What a cytochrome c asks of a small helical binder

This is the story of a 68-residue minibinder and the swaps tried on it, one design after another.

Target, a cytochrome c from Pseudomonadaceae: MTGVATAVLLLSTAAQAQLKPEEMVETRQAGYQFMSWNMGKIKAQVVDGEESYDQAKVAAAANAIAAIANSGMGSLYSPDTTTAQLGDKTRLKPEFFQNLDEAGRIGREFNTAANQLAKVAAEGDQAAIKKAFGDVGGSCKSCHDKFRAE

Starting binder: SKRLTIRAAMIIFANLLKNAPDEQKEFYKEDFRELVEDNPEVFEEFEDEDGDDEGARLYREVKRLVGQ

Backbone model:
Amino acid sequence: MTGVATAVLLLSTAAQAQLKPEEMVETRQAGYQFMSWNMGKIKAQVVDGEESYDQAKVAAAANAIAAIANSGMGSLYSPDTTTAQLGDKTRLKPEFFQNLDEAGRIGREFNTAANQLAKVAAEGDQAAIKKAFGDVGGSCKSCHDKFRAE
Amino acid sequence: SKRLTIRAAMIIFANLLKNAPDEQKEFYKEDFRELVEDNPEVFEEFEDEDGDDEGARLYREVKRLVGQ
């Protein structure tokens, strides 16, 4: 009996209410910041060594990141949610929607890396955790470099 | 803002506490308690605000789930 009931199913069914563009931006920024907070916990214990390693705590942080990655974040992106429509309320460049193949590839890389991080964190292999942490960070940077306004 | 970030965290904690396996829920409860301890000013505001404030409503919901 595996307790891997993914948050993806529930978030997918709850996404029927249509958000206004500003609410879509707010929601995705919130998800991103929550992931960043949990990345910081893993970094402190596994990458920097600033805190003693606690496998269960690292695994919970990684699972939270994966839950957000699997939640259907793509549904929070529409052409109405770029700087062209919302100005300073977002940093998402309109080029995102002109380069959907590349945006999609980066998003899939992020999801794969987040799921791998959760898997290796549950197993407790600190070297694998550090690698998967880097892959998650790398996919975030790739998206920012290409699609985020200064 | 810090208030916006904490509101987002509460939405996610509520989902995790409803949907994660029971053994993982204890770690999310611990994480939430840490969030409150680290941000007392924000959560004091949520305690003082009326029932229409979204952050205050979310805080009441997550507290309920943590108490389960």

The site is a mostly helical face of the target. Its center is greasy, with F34, W37, A60, A64 and I68. Around that sit polar and charged residues: E23, E26, Q29 and Q33 on one side, N63 and K41 elsewhere. The binder lays two helices on it. From helix 1, L4, T5, A8, A9, I12, F13 and L16 face the target; from helix 2, Q24, F27, Y28, D31 and L35 do.

Everything below is computed, structures and outcomes alike: a prediction model's view of the interface, not an assay, decides whether a swap counts as better or worse. Each design was compared with the best design so far.

The first design carried R3K and F13L, both in helix 1. Once they were introduced, the binder became, by prediction, neither tighter nor weaker, so the start was kept. R3 had no steady contact with the target, and neither did K3. F13 had packed against the target's F34 and W37, while L13 kept only F34. The pose also shifted, bringing the binder's L4 against the target's E23, so the lost W37 contact can't be judged alone.

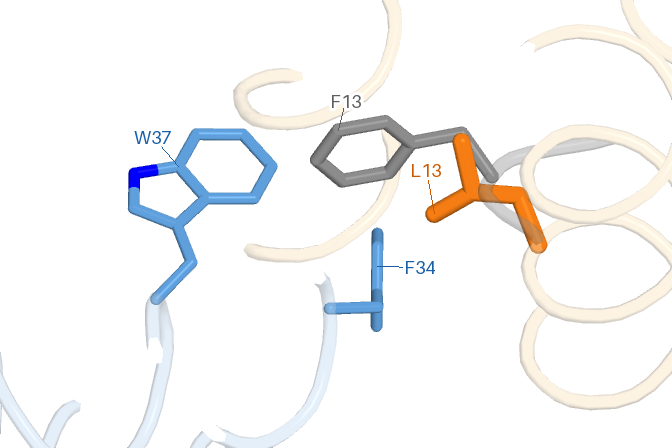
F13L in close-up, with the old side chain gray, the new one orange and the target's F34 and W37 blue. Only one of the repeated predictions is pictured each time, with dashes for its possible hydrogen bonds; some don't hold up in repeat predictions, and the text doesn't count them.

Next came A9L in helix 1 and Q24L in helix 2. According to the prediction, this variant bound the target better than the best design so far, and it was carried forward. A9 had touched only the target's F34; L9 reached A30 as well. Q24 had made a hydrogen bond to the target's N63, and L24 gave that up to pack on A59, A60 and N63. More greasy surface probably helped, but the two swaps came together, so neither can claim the gain.

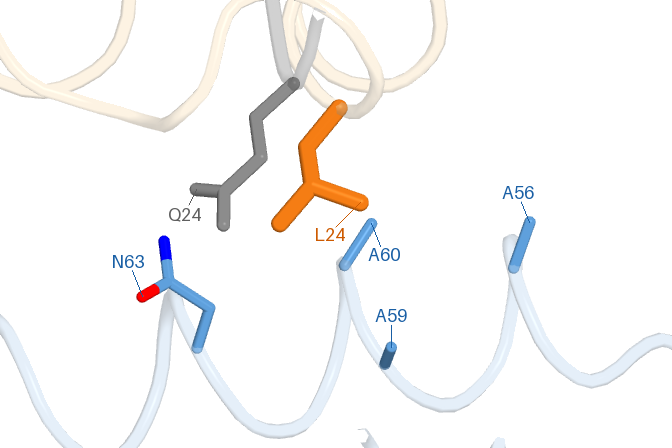
Q24L in close-up, with the target's A56, A59, A60 and N63.

I12T changed the middle of helix 1, where I12 packed on the target's F34 and I68. If this swap is introduced into the binder, binding to the target is predicted to weaken by a large margin, and it was dropped. The model no longer placed T12 reliably, so there are no new contacts to compare. Threonine is smaller and more polar than isoleucine, which likely suits this greasy spot poorly.

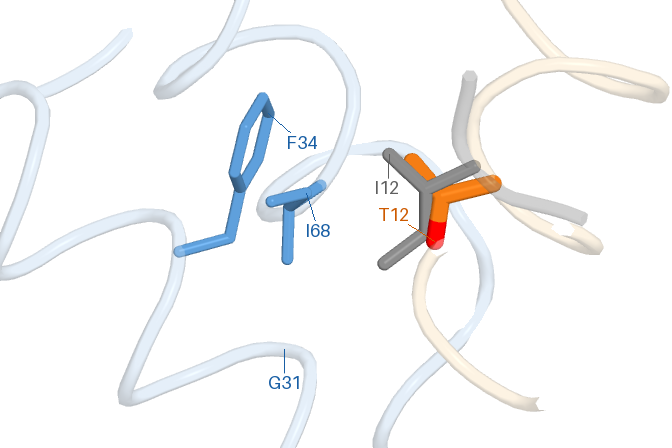
I12T laid onto the earlier design's pose, with the target's G31, F34 and I68.

L16I sat one helical turn further along, where L16 packed on the target's F34 and A64. Flag on L16I: possible affinity loss, and a large one in the prediction. The best design so far stayed put. Again the model gave no dependable placement for the new side chain. Leucine and isoleucine are equally greasy and equal in size, so the difference in branching may matter here, though the contacts can't show it.

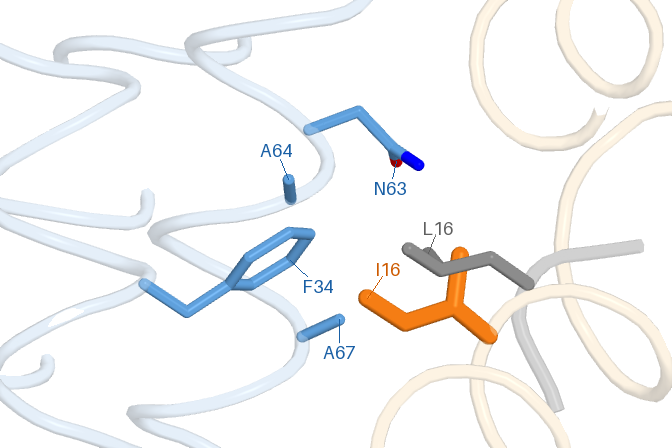
L16I in close-up, with the target's F34, N63, A64 and A67.

L9F returned to position 9 in helix 1. When it was introduced into the best design so far, predicted binding to the target was greatly improved, and F9 was kept. L9 had packed on the target's A30 and F34; F9 covered A30, Q33, F34 and W37. The binder's F13 also regained its contact with W37, while T5 lost a hydrogen bond to E26. A larger, aromatic side chain seems to fill this part of the site better.

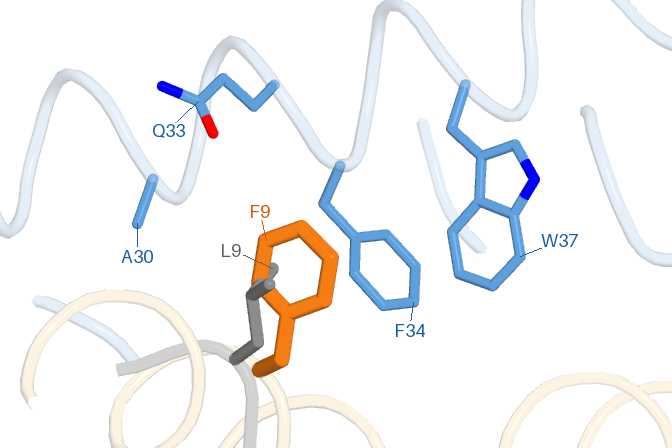
L9F in close-up, with the target's A30, Q33, F34 and W37.

I12W put a much bigger side chain in the middle of helix 1. With it, the binder was expected to bind far less tightly, and the swap was not kept. Yet W12 touched more of the target than I12 had, adding L11, T27, A30, G31, S71 and M73 to F34 and I68, plus a hydrogen bond to the backbone of T27. The pose shifted, and F9 lost A30 and Q33 while F13 lost W37. Tryptophan is probably too bulky here, winning its own contacts at its neighbors' expense.

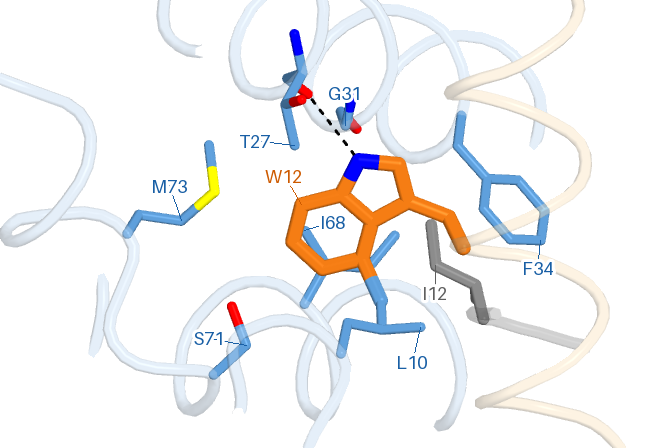
I12W in close-up, with target residues including T27, F34, I68, S71 and M73.

D31M moved to helix 2, where D31 packed on the target's W37 and formed a salt bridge with K41. Once M31 was in place, the binder became neither tighter nor weaker in the prediction, and D31 stayed. M31 still packed on W37 and lay against K41, without the salt bridge. The binder's nearby E34 formed one with K41 instead, which may have made up for the lost charge.

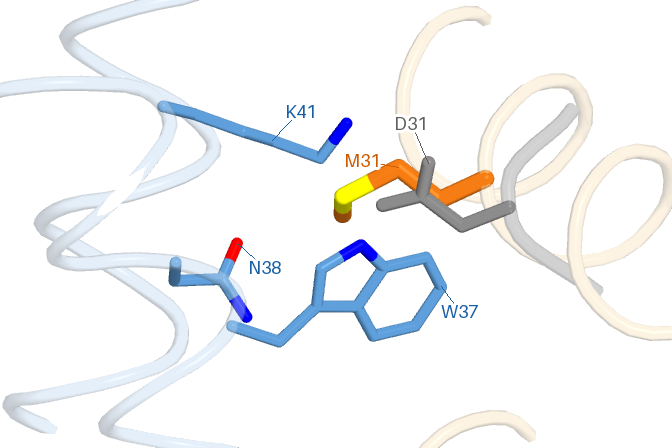
D31M in close-up, with the target's W37, N38 and K41.

L4E and F13L came as a pair in helix 1. According to the prediction, the variant bound the target much worse than the best design so far, and it was set aside. L4 had packed on the target's E23 and E26, and F13 on F34 and W37; neither new side chain was placed with confidence. A negative E4 beside two negative glutamates would be expected to repel them, but the pairing leaves the blame unproven.

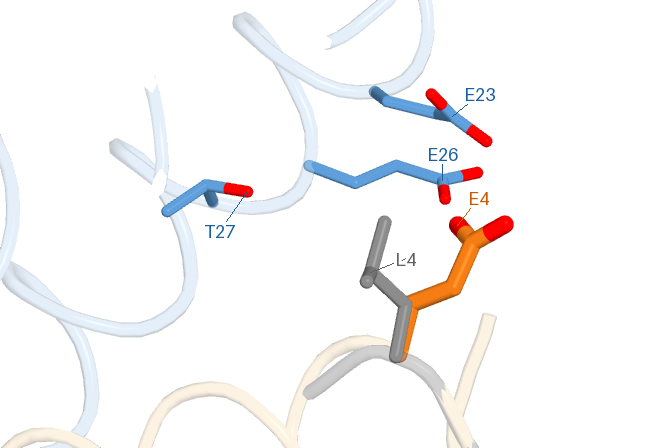
L4E laid onto the earlier design's pose, with the target's E23, E26 and T27.

F9Y and F13L, also a pair in helix 1, came next. If both are introduced into the binder, binding to the target is predicted to stay about the same, so neither was adopted. Y9 kept all of F9's contacts, with A30, Q33, F34 and W37, and added a hydrogen bond to the backbone of F34. L13 kept F34 but lost W37. A small gain and a small loss may have cancelled, though the pair can't show that.

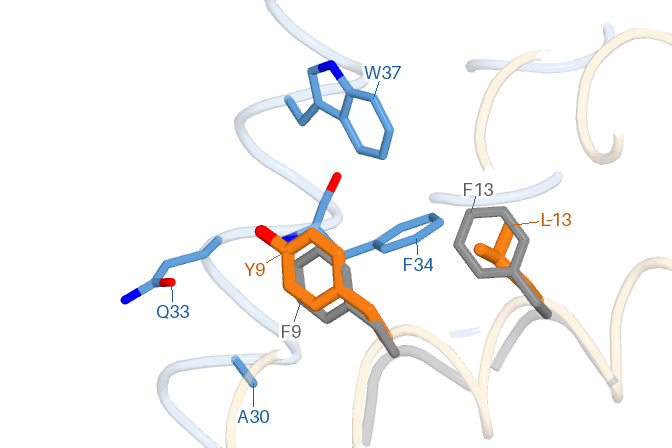
F9Y and F13L in close-up, with the target's A30, Q33, F34 and W37.

F13H tested the same helix 1 position alone. Flag on F13H: possible affinity loss, again large in the prediction, and F13 was retained. H13 still packed on the target's F34 and W37, just as F13 had. The losses were elsewhere: the binder's T5 and F9 each let go of A30, and L24 let go of A59. Histidine is more polar than phenylalanine, which probably fits a greasy patch less well.

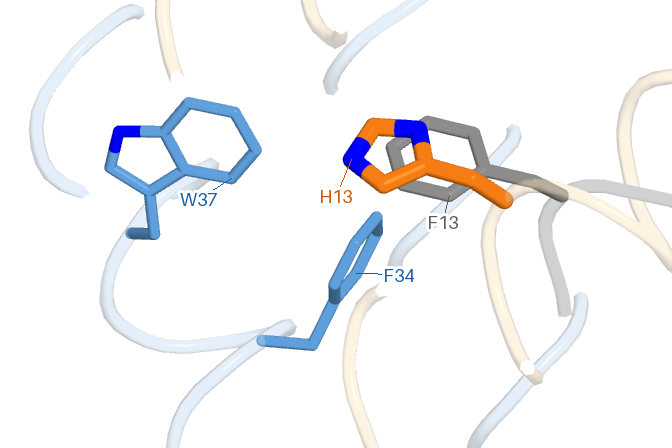
F13H in close-up, with the target's F34 and W37.

A20G fell in the loop between the two helices. When it was introduced into the best design so far, predicted binding to the target was sharply weakened, and A20 stayed. A20 had made only marginal contact with the target's N63, and G20 had no steady contact at all. The binder's E34 even gained a salt bridge with K41. The contacts don't account for so large a drop; glycine's extra flexibility in the loop is one possibility.

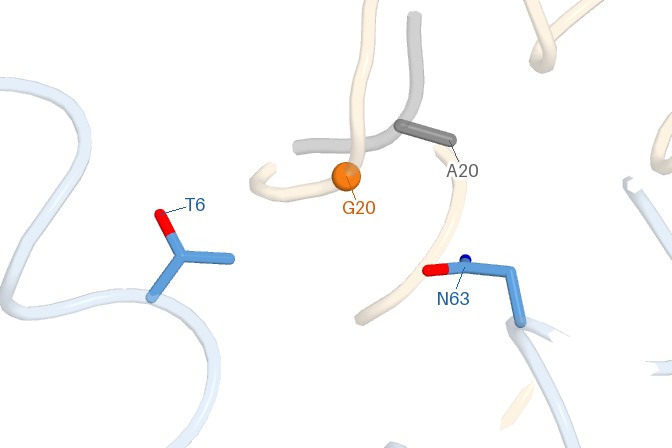
A20G in close-up, with the target's T6 and N63.

D31P went back to helix 2. With it, the binder was expected to bind less tightly, a plain loss rather than a drastic one, and D31 was kept. P31 still packed on the target's W37 but had no salt bridge with K41, and this time no other residue replaced it. The binder's F27 also lost A60. Proline fits poorly inside a helix, which may have added to the cost.

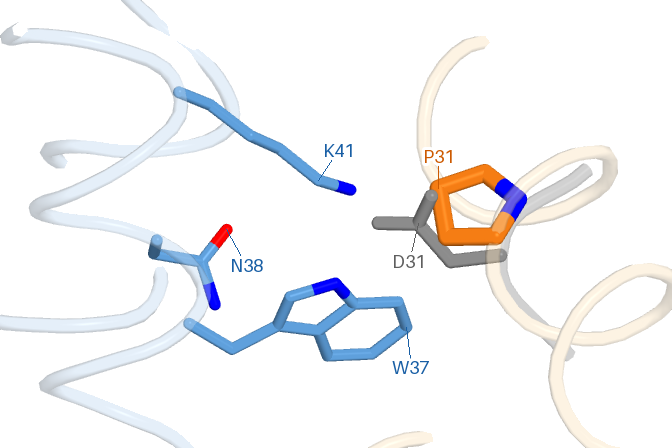
D31P in close-up, with the target's W37, N38 and K41.

I12R placed a long, charged side chain in the middle of helix 1. Once it was introduced, the binder became much weaker in the prediction, and I12 held its place. R12 made hydrogen bonds to the backbone of the target's T27 and to S71, and packed on G31 and I68, but it lost F34. F9 also lost A30, and L24 lost A59. The new polar contacts apparently didn't repay putting a charge in a greasy spot.

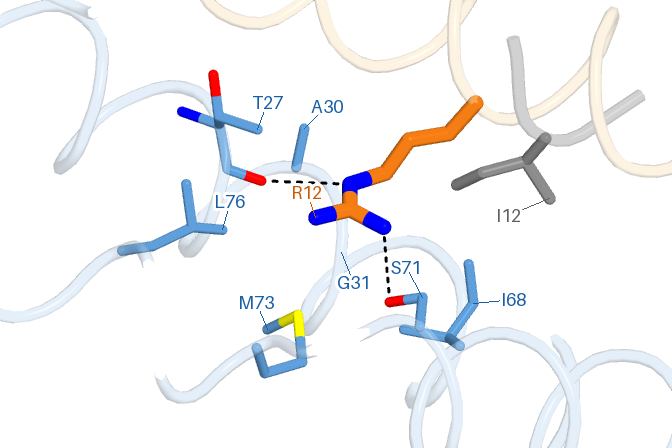
I12R in close-up, with target residues including T27, G31, I68 and S71.

F27W enlarged an aromatic side chain in helix 2. According to the prediction, the variant bound the target no differently from the best design so far, and F27 remained. Both F27 and W27 packed on the target's A56, K57 and A60. With the contacts unchanged, the extra size appears to have bought nothing.

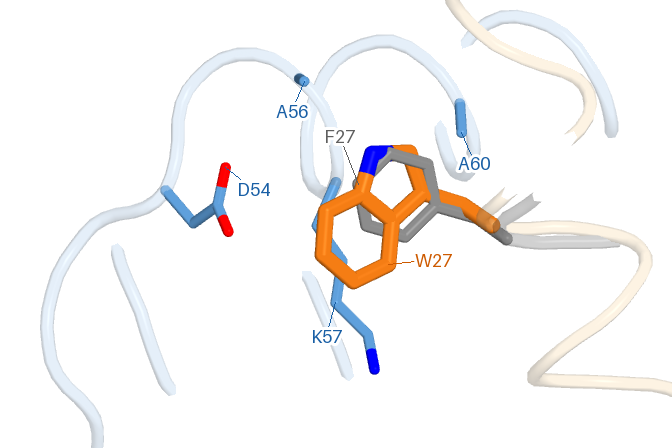
F27W in close-up, with the target's D54, A56, K57 and A60.

Y28F, next door in helix 2, removed a single hydroxyl group. If it is introduced into the binder, binding to the target is predicted to weaken severely, and Y28 was kept. Y28 had packed on the target's A60 while making hydrogen bonds to that residue's backbone and to N63. F28 kept the packing and lost both hydrogen bonds, which is the likely reason for the drop.

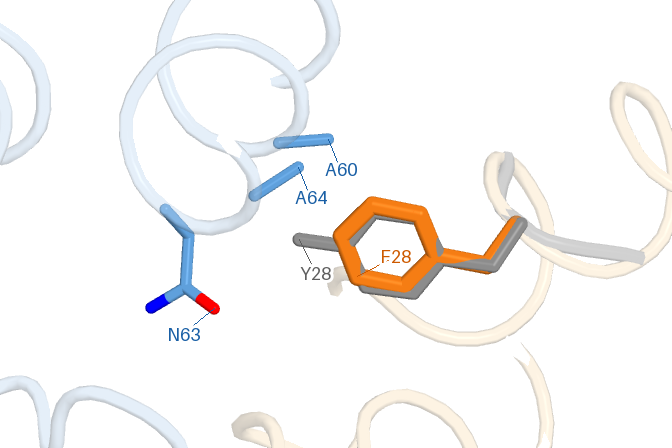
Y28F in close-up, with the target's A60, N63 and A64.

T5R changed a residue near the start of helix 1. Flag on T5R: possible affinity gain, and the predicted improvement was enough to make it the new best. T5 had only packed on the target's A30. R5 kept that contact, packed on Q29, formed a salt bridge with E26 and made hydrogen bonds to Q29 and Q33. A long positive side chain plausibly suits this acidic, polar edge.

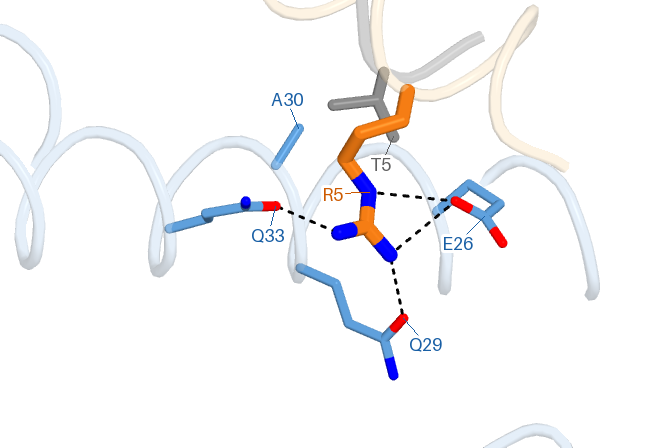
T5R in close-up, with the target's E26, Q29, A30 and Q33.

S1N altered the first residue, in the loop ahead of helix 1. When it was introduced into the best design so far, predicted binding to the target was left essentially unchanged, and S1 was kept. S1 bonded to the target's E26 through its own backbone, and N1 did the same, so the side chain probably matters little. The binder's R5 did lose its packing on Q29.

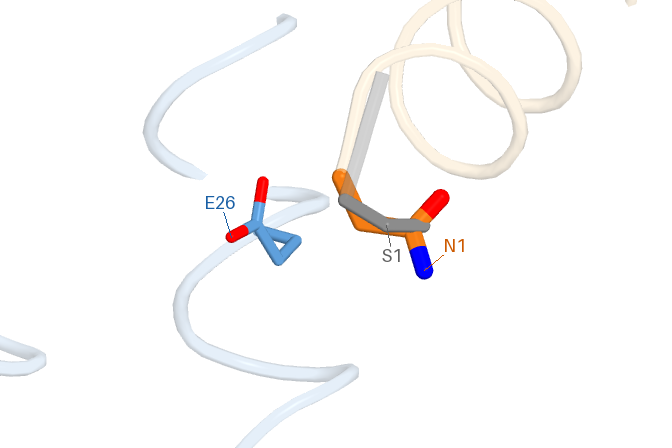
S1N in close-up, with the target's E26.

The overall best was therefore the T5R design, which also carries F9 and L24. It is predicted to bind far better than the start.

Final binder: SKRLRIRAFMIIFANLLKNAPDELKEFYKEDFRELVEDNPEVFEEFEDEDGDDEGARLYREVKRLVGQ

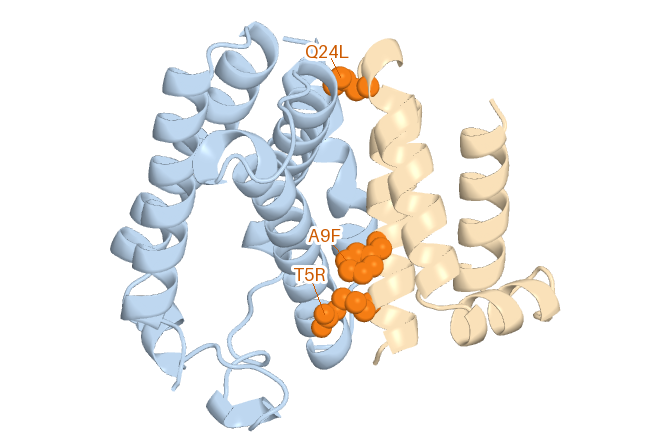
The whole final complex, with the target pale blue, the binder pale orange and the side chains that differ from the start as orange spheres.

What does this target want from a binder? The predictions favor a greasy helix 1 against F34, W37 and I68. Position 9 favors a large aromatic: phenylalanine clearly beat leucine, and tyrosine held level when paired with F13L. Position 12 favors isoleucine, since threonine, tryptophan and arginine all fared far worse. Position 16 favors leucine over isoleucine. Position 13 should stay greasy: leucine was tolerated in two pairs, but histidine was not.

At the edge, position 5 favors a long positive side chain that can meet E26, and a negative charge at position 4, near E23 and E26, looks risky, though it was only tried in a pair. In helix 2, position 28 favors tyrosine for its hydroxyl, and position 27 accepts either phenylalanine or tryptophan. Leucine at 24 looks useful, but it was never separated from A9L. Position 31 accepts aspartate or methionine, not proline. The loop alanine at 20 is best left alone, even though its contacts don't say why.